Target, a YbaK/aminoacyl-tRNA synthetase-associated domain-containing protein from Pseudomonadota (possibly one domain of it): MDIMARLADWHITPPLIEHPPLHSCDDADRLLVDRPGTRLKNLFLRDNYGRKHALLLTPPNKQVDLKALSRQQGWSRLGFASAERLDRYLGVAPGHVSVLALVNDAQQQVELWLDEDLQDGDNFHCHPLRNTATVLLSRADLQRFTEQTGHTPVWLPVPSF
Starting binder, a nanobody numbered sequentially along its chain: QVQLQESGGGLVQPGGSLRLSCAASGSISRFSWMGWYRQPPGKQREWVATILSDGSTMYADSVKGRFAISRDNAKNTVYLQMNDLKPEDTAVYYCNAVGKLSPSWGQGTQVTVSS

Backbone model:
Amino acid sequence: MDIMARLADWHITPPLIEHPPLHSCDDADRLLVDRPGTRLKNLFLRDNYGRKHALLLTPPNKQVDLKALSRQQGWSRLGFASAERLDRYLGVAPGHVSVLALVNDAQQQVELWLDEDLQDGDNFHCHPLRNTATVLLSRADLQRFTEQTGHTPVWLPVPSF
Amino acid sequence: QVQLQESGGGLVQPGGSLRLSCAASGSISRFSWMGWYRQPPGKQREWVATILSDGSTMYADSVKGRFAISRDNAKNTVYLQMNDLKPEDTAVYYCNAVGKLSPSWGQGTQVTVSS
Repeated sequence: MDIMARLADWHITPPLIEHPPLHSCDDADRLLVDRPGTRLKNLFLRDNYGRKHALLLTPPNKQVDLKALSRQQGWSRLGFASAERLDRYLGVAPGHVSVLALVNDAQQQVELWLDEDLQDGDNFHCHPLRNTATVLLSRADLQRFTEQTGHTPVWLPVPSF
Repeated sequence: QVQLQESGGGLVQPGGSLRLSCAASGSISRFSWMGWYRQPPGKQREWVATILSDGSTMYADSVKGRFAISRDNAKNTVYLQMNDLKPEDTAVYYCNAVGKLSPSWGQGTQVTVSS
């Protein structure tokens, strides 16, 4: 899928930064830390039974307490979803996860959770389904995107260690 | 704002060498990275090599061991030394530089590797 063409159809034309392939967290830190905007960590989560899924966006350095988050949300124990679940629900490989992958969740089977610590952020760093580019997605464009995909964001306090 | 101008392209036989230069109109020390891309005939532009502000380098697998990127901050110039050239290296080579958001691109220099 050409995600940038899809975004353009929805009147979403974010700035795009082309960069070398990001093969490690150190590469991303060195290449992107000085870029404007808000960096994200994307966590694809499932409940203990693998029946409910969430894409959680947090600040990159936050150490999420999944047990506390499970209790807060009333879900069975949360865990990280497998690469097979990433491919099935979001159509992406590990390392390519971004909020833009929700375009592949046509049946809205994945909940979108936004950490309240991001509430003052803007121009979010999102991979456009490849690790050789990053778009700067404004808050307004994030809202347009999620309206088009049918994923109503849930802003929540994210417990941390 | 900063202009980039590539030079050093040309026609070369397989196995030969060329050195490309990318001269900037201003200081290159402000960029987070500079690099080289190439566009082979009839194909999409592809990444070749990058040099970061700390001097570390990254290379595409297709050129690793044959190409070397370097820079000279005093001359505001980035170089691409290309050795053991192959016909598949034929392309227009573009220099780019990224500071904070928008990249600066050069106009390109043609490299043709032909027997």

All structures and binding effects described here are computed predictions; nothing was measured.

The first candidate carried the mutation S32R in CDR1 of the starting binder, which served as the template. It was predicted to weaken binding, so Ser32 stayed. Neither version gave a dependable modelled arrangement on the target, so no contacts can explain the result. The change replaced a small polar side chain with a long, positively charged one.

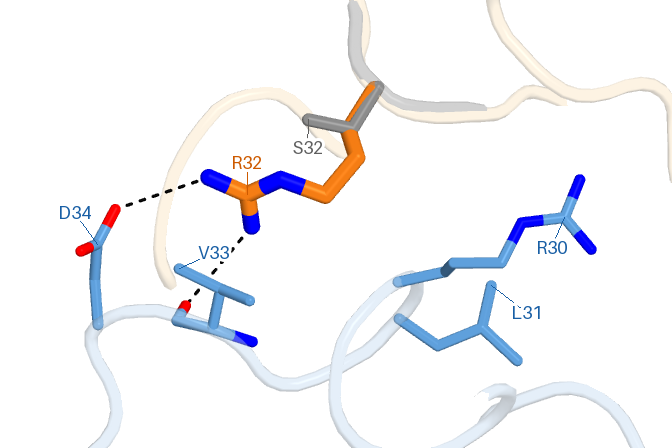
S32R in the binder, with the old binder laid onto the new pose, near target residues Arg30, Leu31, Val33 and Asp34; the old side chain is gray, the new one orange and the target's residues blue. In every panel, a dashed line is a polar contact in that particular model; the discussion ignores those that don't recur across predictions.

The mutation W33I, also in CDR1, was made in the same template. Binding was again predicted to weaken, and Trp33 was retained. The exchange gave up a large aromatic side chain for a smaller aliphatic one. With no reliable placement before or after, the cause could not be read from contacts.

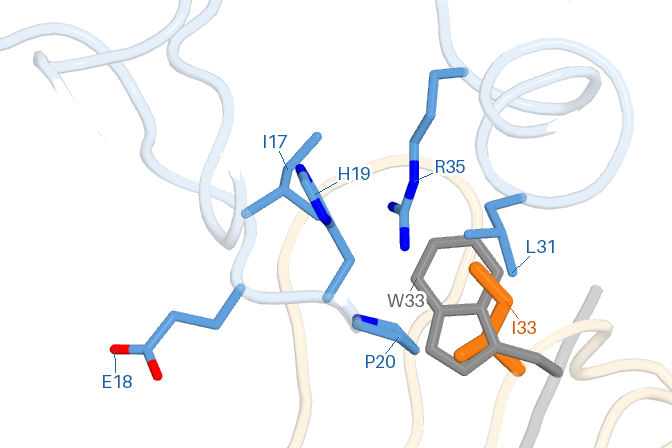
W33I in the binder, with target residues Ile17, Glu18, His19, Pro20, Leu31 and Arg35.

In CDR3, the candidate with L101W was predicted to strengthen binding, and it became the new template. The contacts of Leu101 had not been resolved, whereas Trp101 was modelled against the target's Ile17, Arg35, Pro36, Thr134, Val135 and Leu136. A broad aromatic surface probably suited this largely nonpolar patch better than the smaller leucine.

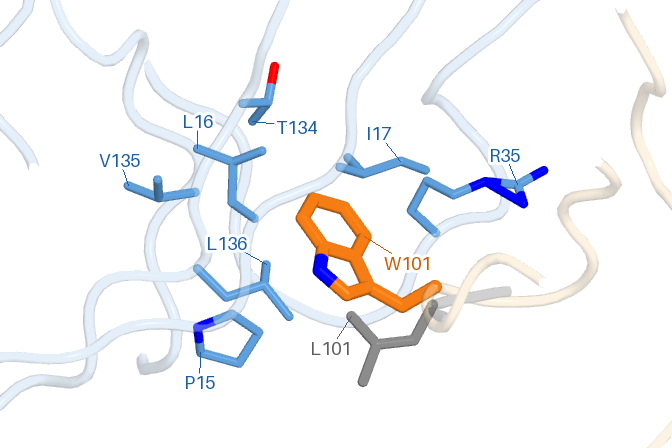
L101W in the binder, with target residues Pro15, Leu16, Ile17, Arg35, Thr134, Val135 and Leu136.

Two positions further along CDR3, the mutation P103D was predicted to strengthen binding and was carried forward with L101W. Pro103 had made no lasting contact with the target, and Asp103 only grazed its Ile17. Elsewhere, the binder's Ser32 lost a hydrogen bond to target Arg35, and Trp101 lost its packing against target Ile17 and Arg35. These contacts do not account for the gain.

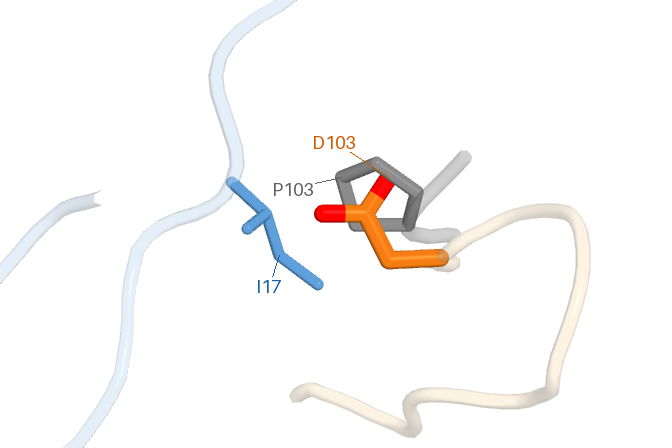
P103D in the binder, with target residue Ile17.

With both CDR3 changes in the template, S102R was tried between them. The predicted binding was essentially unchanged, and Ser102 was kept. The serine had made slight contact with target Arg35; the arginine made equally slight contact with target Ile17. The added positive charge found no acidic partner there, which may be why it brought no benefit.

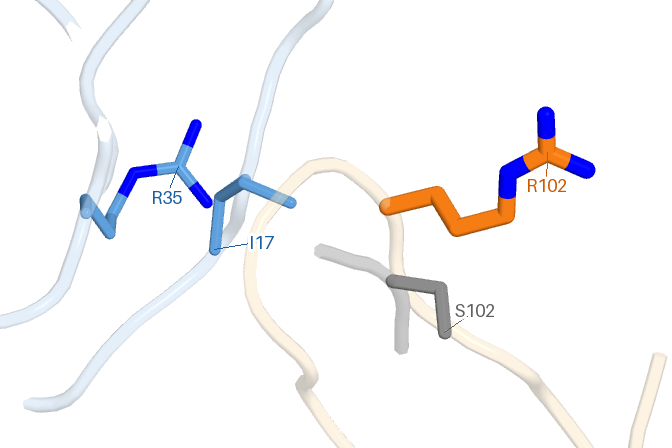
S102R in the binder, with target residues Ile17 and Arg35.

S56G, in CDR2, was also predicted to leave binding about as it was, and the template did not change. Ser56 had formed a hydrogen bond to target Arg30. Glycine has no side chain with which to replace it and had only marginal contact with that residue. In this setting, the hydrogen bond seemingly contributed little to the predicted affinity.

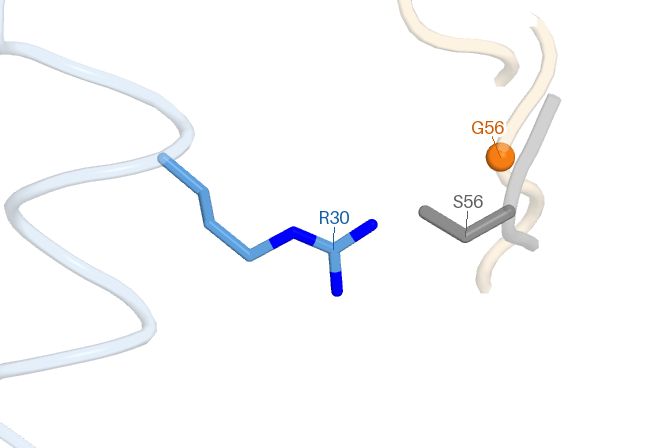
S56G in the binder, with target residue Arg30.

The next candidate combined S32R in CDR1 with V98P in CDR3. It was predicted to bind about as well as the template, and neither mutation was kept. Arg32 packed against target Val33 and formed a salt bridge with target Asp34, which Ser32 had merely brushed. Pro98, however, had only slight contact with target Arg35, where Val98 had packed on target Ile17. The binder's Trp33 gained a hydrogen bond to the backbone of target Leu31 but lost its packing on target Ile17 and His19. Tyr37 gained a hydrogen bond to the backbone of target Glu18, and Asp103 a salt bridge with target Arg35. Gains and losses may have offset each other, but the pair cannot show what either mutation did alone.

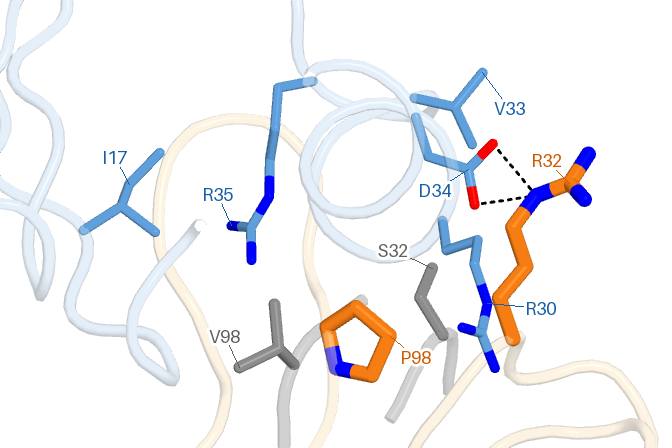
S32R and V98P in the binder, with target residues Ile17, Arg30, Val33, Asp34 and Arg35.

At position 56 in CDR2, S56N was predicted to make no real difference to binding, so serine remained. Asn56 lost the hydrogen bond that Ser56 had made to target Arg30 and kept only a light touch on it. Asparagine is polar too, so polarity alone evidently did not preserve the interaction. As with glycine, its loss carried little predicted cost in this template.

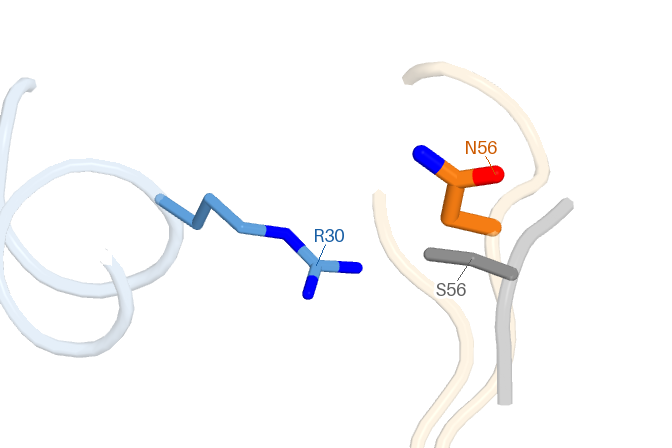
S56N in the binder, with target residue Arg30.

W33I in CDR1 was then paired with L52F in CDR2. This candidate was predicted to strengthen binding by a large margin, and both mutations entered the template. Trp33 had packed on target Ile17, His19 and Leu31; Ile33 kept only Leu31. Phe52 packed on target Arg30 and Leu31, as Leu52 had. Around them, the binder's Tyr37 exchanged a hydrogen bond to the backbone of target His19 for one to the backbone of target Glu18, and Asp103 gained a salt bridge with target Arg35. Packing by Met58 on target Pro20 and by Val98 on target Ile17 was lost. The new salt bridge, joining opposite charges, may have helped, but the benefit cannot be assigned to either mutation.

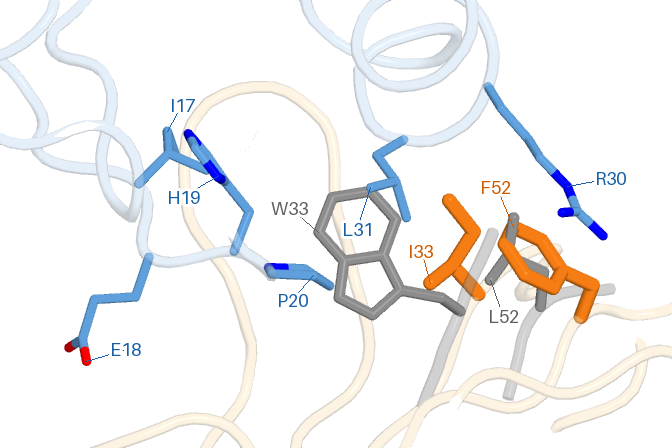
W33I and L52F in the binder, with target residues Ile17, Glu18, His19, Pro20, Arg30 and Leu31.

M58Y in CDR2 and W101V in CDR3 were introduced together. The pair was predicted to weaken binding severely, and neither was kept. In the template, Met58 packed on target Leu31, and Trp101 on target Pro36, Asn123 and Leu136. The candidate had no dependable modelled arrangement. Valine's much smaller, non-aromatic side chain probably could not replace the tryptophan's surface, although the part played by M58Y remains unknown.

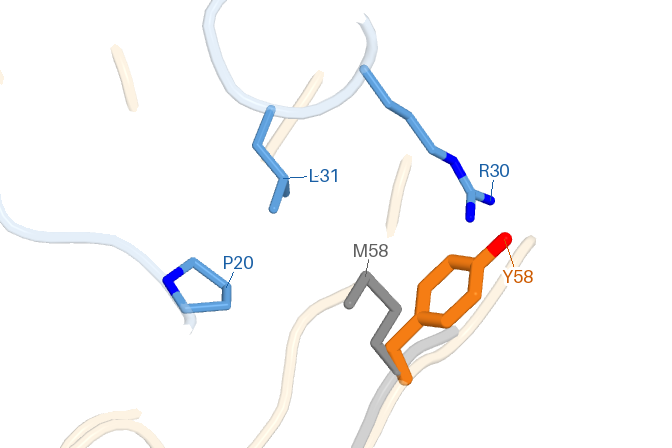
M58Y in the binder, with the variant laid onto the earlier design's pose, near target residues Pro20, Arg30 and Leu31.

Another CDR3 pair, K100H with D103Y, was predicted to weaken binding greatly and was dropped. Lys100 had made only light contacts with target Asp34, Arg35, Pro36 and Leu136, while Asp103 had held a salt bridge with target Arg35. No trustworthy placement emerged for the candidate. Tyrosine lacks aspartate's negative charge, so losing that salt bridge is a plausible contributor, but the two mutations were not separated.

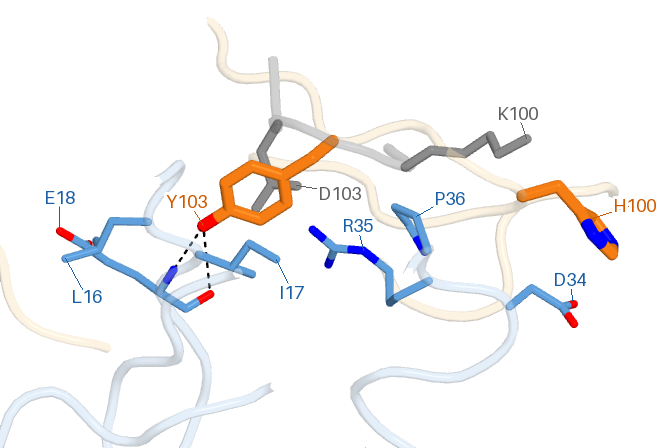
K100H and D103Y in the binder, with target residues Leu16, Ile17, Glu18, Asp34, Arg35 and Pro36.

S32R was made alone in the template that now held Ile33, Phe52, Trp101 and Asp103. It was predicted to strengthen binding, and Arg32 was carried forward. Ser32 had only brushed target Asp34. Arg32 formed a salt bridge with it and a hydrogen bond to the backbone of target Arg30, while the binder's Met58 regained packing on target Pro20. Pairing a positive side chain with an acidic residue probably explains much of the gain.

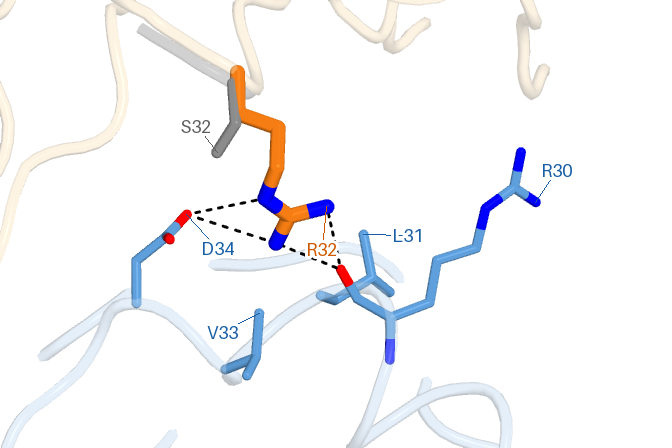
S32R in the binder, with target residues Arg30, Leu31, Val33 and Asp34.

At the neighboring CDR1 position, I33Y was predicted to weaken binding by a wide margin, and Ile33 stayed. Tyr33 kept the packing on target Leu31 and added a hydrogen bond to its backbone. Arg32 also packed on target Val33, and Tyr37 gained packing on target His19 and a hydrogen bond to its backbone. Against this, Arg32 lost its hydrogen bond to the backbone of target Arg30, Met58 its packing on target Leu31, and Gly99 the hydrogen bond from its own backbone to target Arg35. The larger side chain may have disturbed its neighbors at a cost its own contacts did not repay.

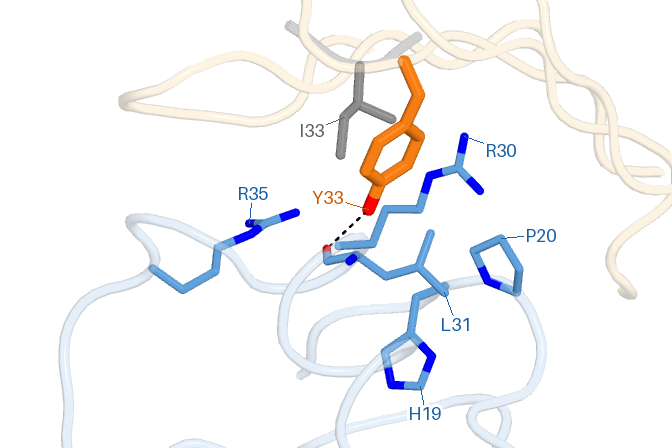
I33Y in the binder, with target residues His19, Pro20, Arg30, Leu31 and Arg35.

F52L in CDR2 and W101Y in CDR3 were tested together. Binding was predicted to weaken strongly, so both aromatic residues of the template were retained. Leu52 had only slight contact with target Arg30, whereas Phe52 had packed on both Arg30 and Leu31. Tyr101 kept packing on target Pro36 but lost Asn123 and Leu136, and Met58 no longer packed on target Pro20. Reduced nonpolar surface at both positions is a likely reason, with the shares unresolved.

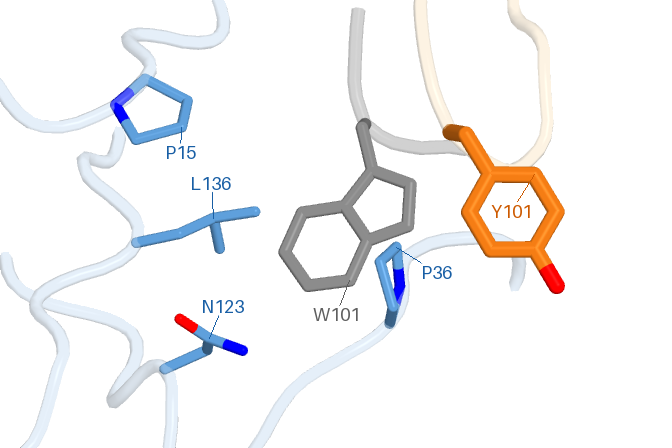
W101Y in the binder, with target residues Pro15, Pro36, Asn123 and Leu136.

K100D and D103E, both in CDR3, were predicted to weaken binding greatly in combination, and the template was unchanged. Glu103 kept the salt bridge with target Arg35. Asp100, however, lost the hydrogen bond that Lys100 had made from its backbone to the same arginine, and Gly99 lost its own backbone hydrogen bond there. Trp101 shifted from target Asn123 toward Arg35, and Tyr37 gained packing on target His19. Keeping the charge pair was evidently not enough, though which mutation did the harm is unclear.

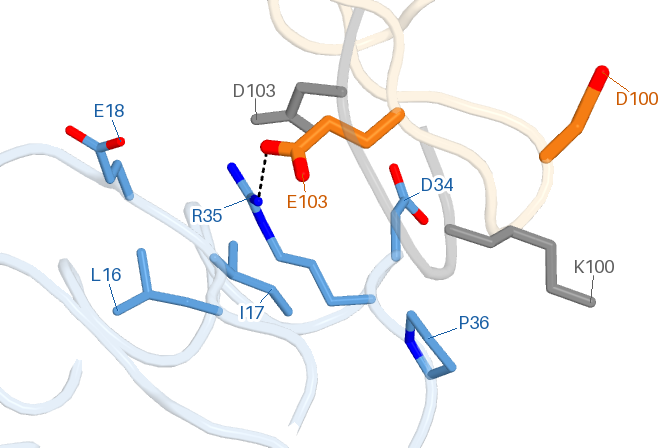
K100D and D103E in the binder, with target residues Leu16, Ile17, Glu18, Asp34, Arg35 and Pro36.

F52A was made alone in CDR2. It was predicted to weaken binding severely, and Phe52 was kept. The alanine made no lasting contact, where phenylalanine had packed on target Arg30 and Leu31. Three neighboring interactions also went: Ile33 with target Leu31, the Ser56 hydrogen bond to target Arg30, and Met58 with target Pro20. The loss of a large aromatic side chain probably left this part of the interface poorly filled.

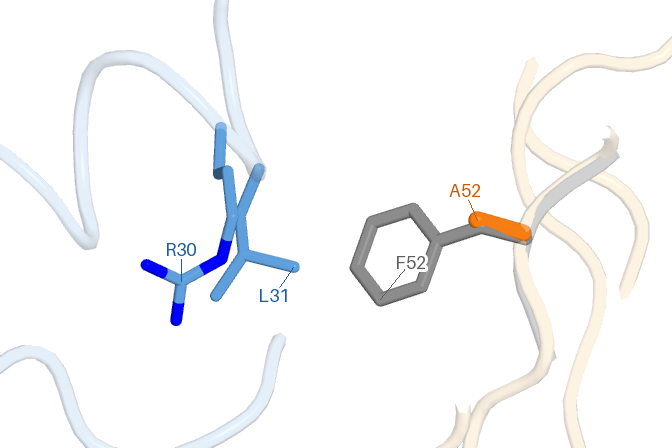
F52A in the binder, with target residues Arg30 and Leu31.

R32S in CDR1 was combined with W101Y in CDR3. Predicted binding weakened by a large margin, and neither mutation was adopted. Ser32 made a hydrogen bond to target Asp34 in place of the arginine's salt bridge, and the hydrogen bond to the backbone of target Arg30 was gone. Tyr101 retained target Pro36 but not Asn123 or Leu136, and Met58 lost target Pro20. Because S32R alone had brought a smaller gain than this loss, W101Y probably accounted for a good part of the damage.

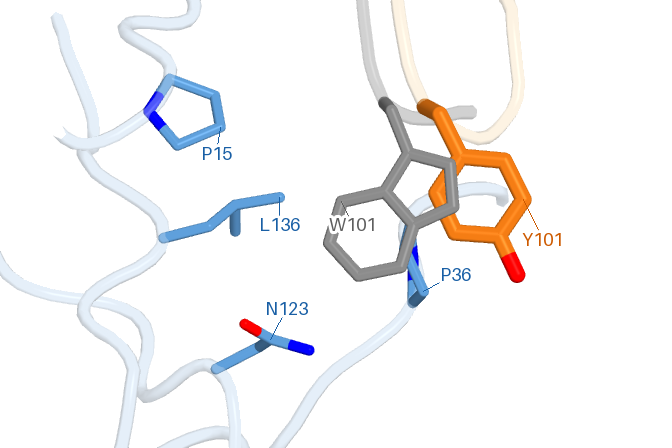
W101Y in the binder, with target residues Pro15, Pro36, Asn123 and Leu136.

R32K in CDR1 and F52Y in CDR2 formed another pair. The candidate was predicted to weaken binding, and the template stood. Lys32 preserved the salt bridge with target Asp34 and packed on it, but lost the hydrogen bond to the backbone of target Arg30. Tyr52 still packed on target Arg30 and Leu31, while Met58 lost its packing on target Pro20 and Leu31. Those lost contacts may explain the decline, but not which mutation caused it.

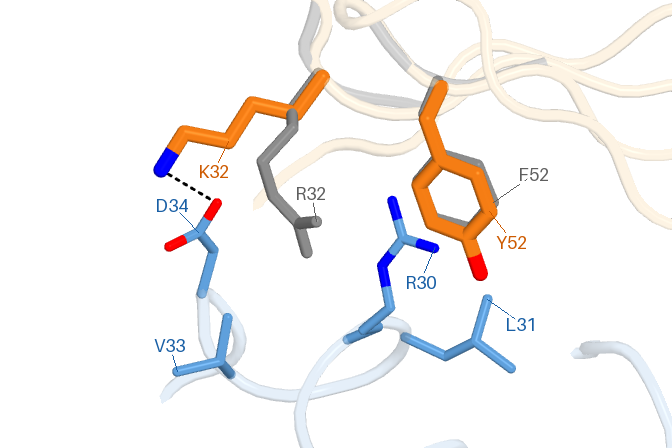
R32K and F52Y in the binder, with target residues Arg30, Leu31, Val33 and Asp34.

The best design overall therefore carried S32R, W33I, L52F, L101W and P103D, and was predicted to bind far more strongly than the starting binder.

Best design: QVQLQESGGGLVQPGGSLRLSCAASGSISRFRIMGWYRQPPGKQREWVATIFSDGSTMYADSVKGRFAISRDNAKNTVYLQMNDLKPEDTAVYYCNAVGKWSDSWGQGTQVTVSS

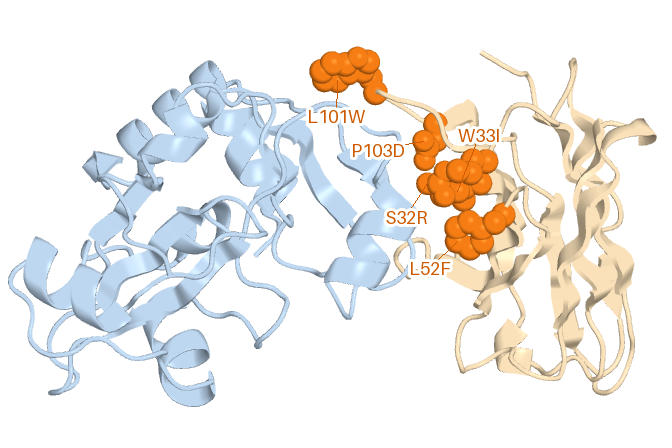
The whole final complex, with the target in pale blue, the binder in pale orange and the side chains that differ from the start as orange spheres.

For this target, the predictions favored a large aromatic side chain at binder position 101, set against target Pro36, Asn123 and Leu136. Tryptophan served best; valine and tyrosine fared much worse, though always alongside another mutation. Position 52 favored phenylalanine over target Arg30 and Leu31, and alanine there was clearly costly. Position 33 favored isoleucine once Phe52 was present, and tyrosine was poor, but W33I had not helped in the starting binder. Arginine at position 32 suited target Asp34 in the improved template, although not in the original one.

Aspartate at position 103 was favored and came to pair with target Arg35. Glutamate kept that pairing but was tested only with K100D, so its own effect is unknown. Lys100 and Met58 were best left alone on present evidence, which comes only from paired mutations. Positions 56 and 102 tolerated the changes tried, all in an earlier template. Framework residues Tyr37, Arg45, Trp47 and Trp105 also contacted the target in the final model, but were never varied. The main things to avoid were shrinking the aromatic residues at 52 and 101 and assuming that a mutation's effect in one template would hold in another.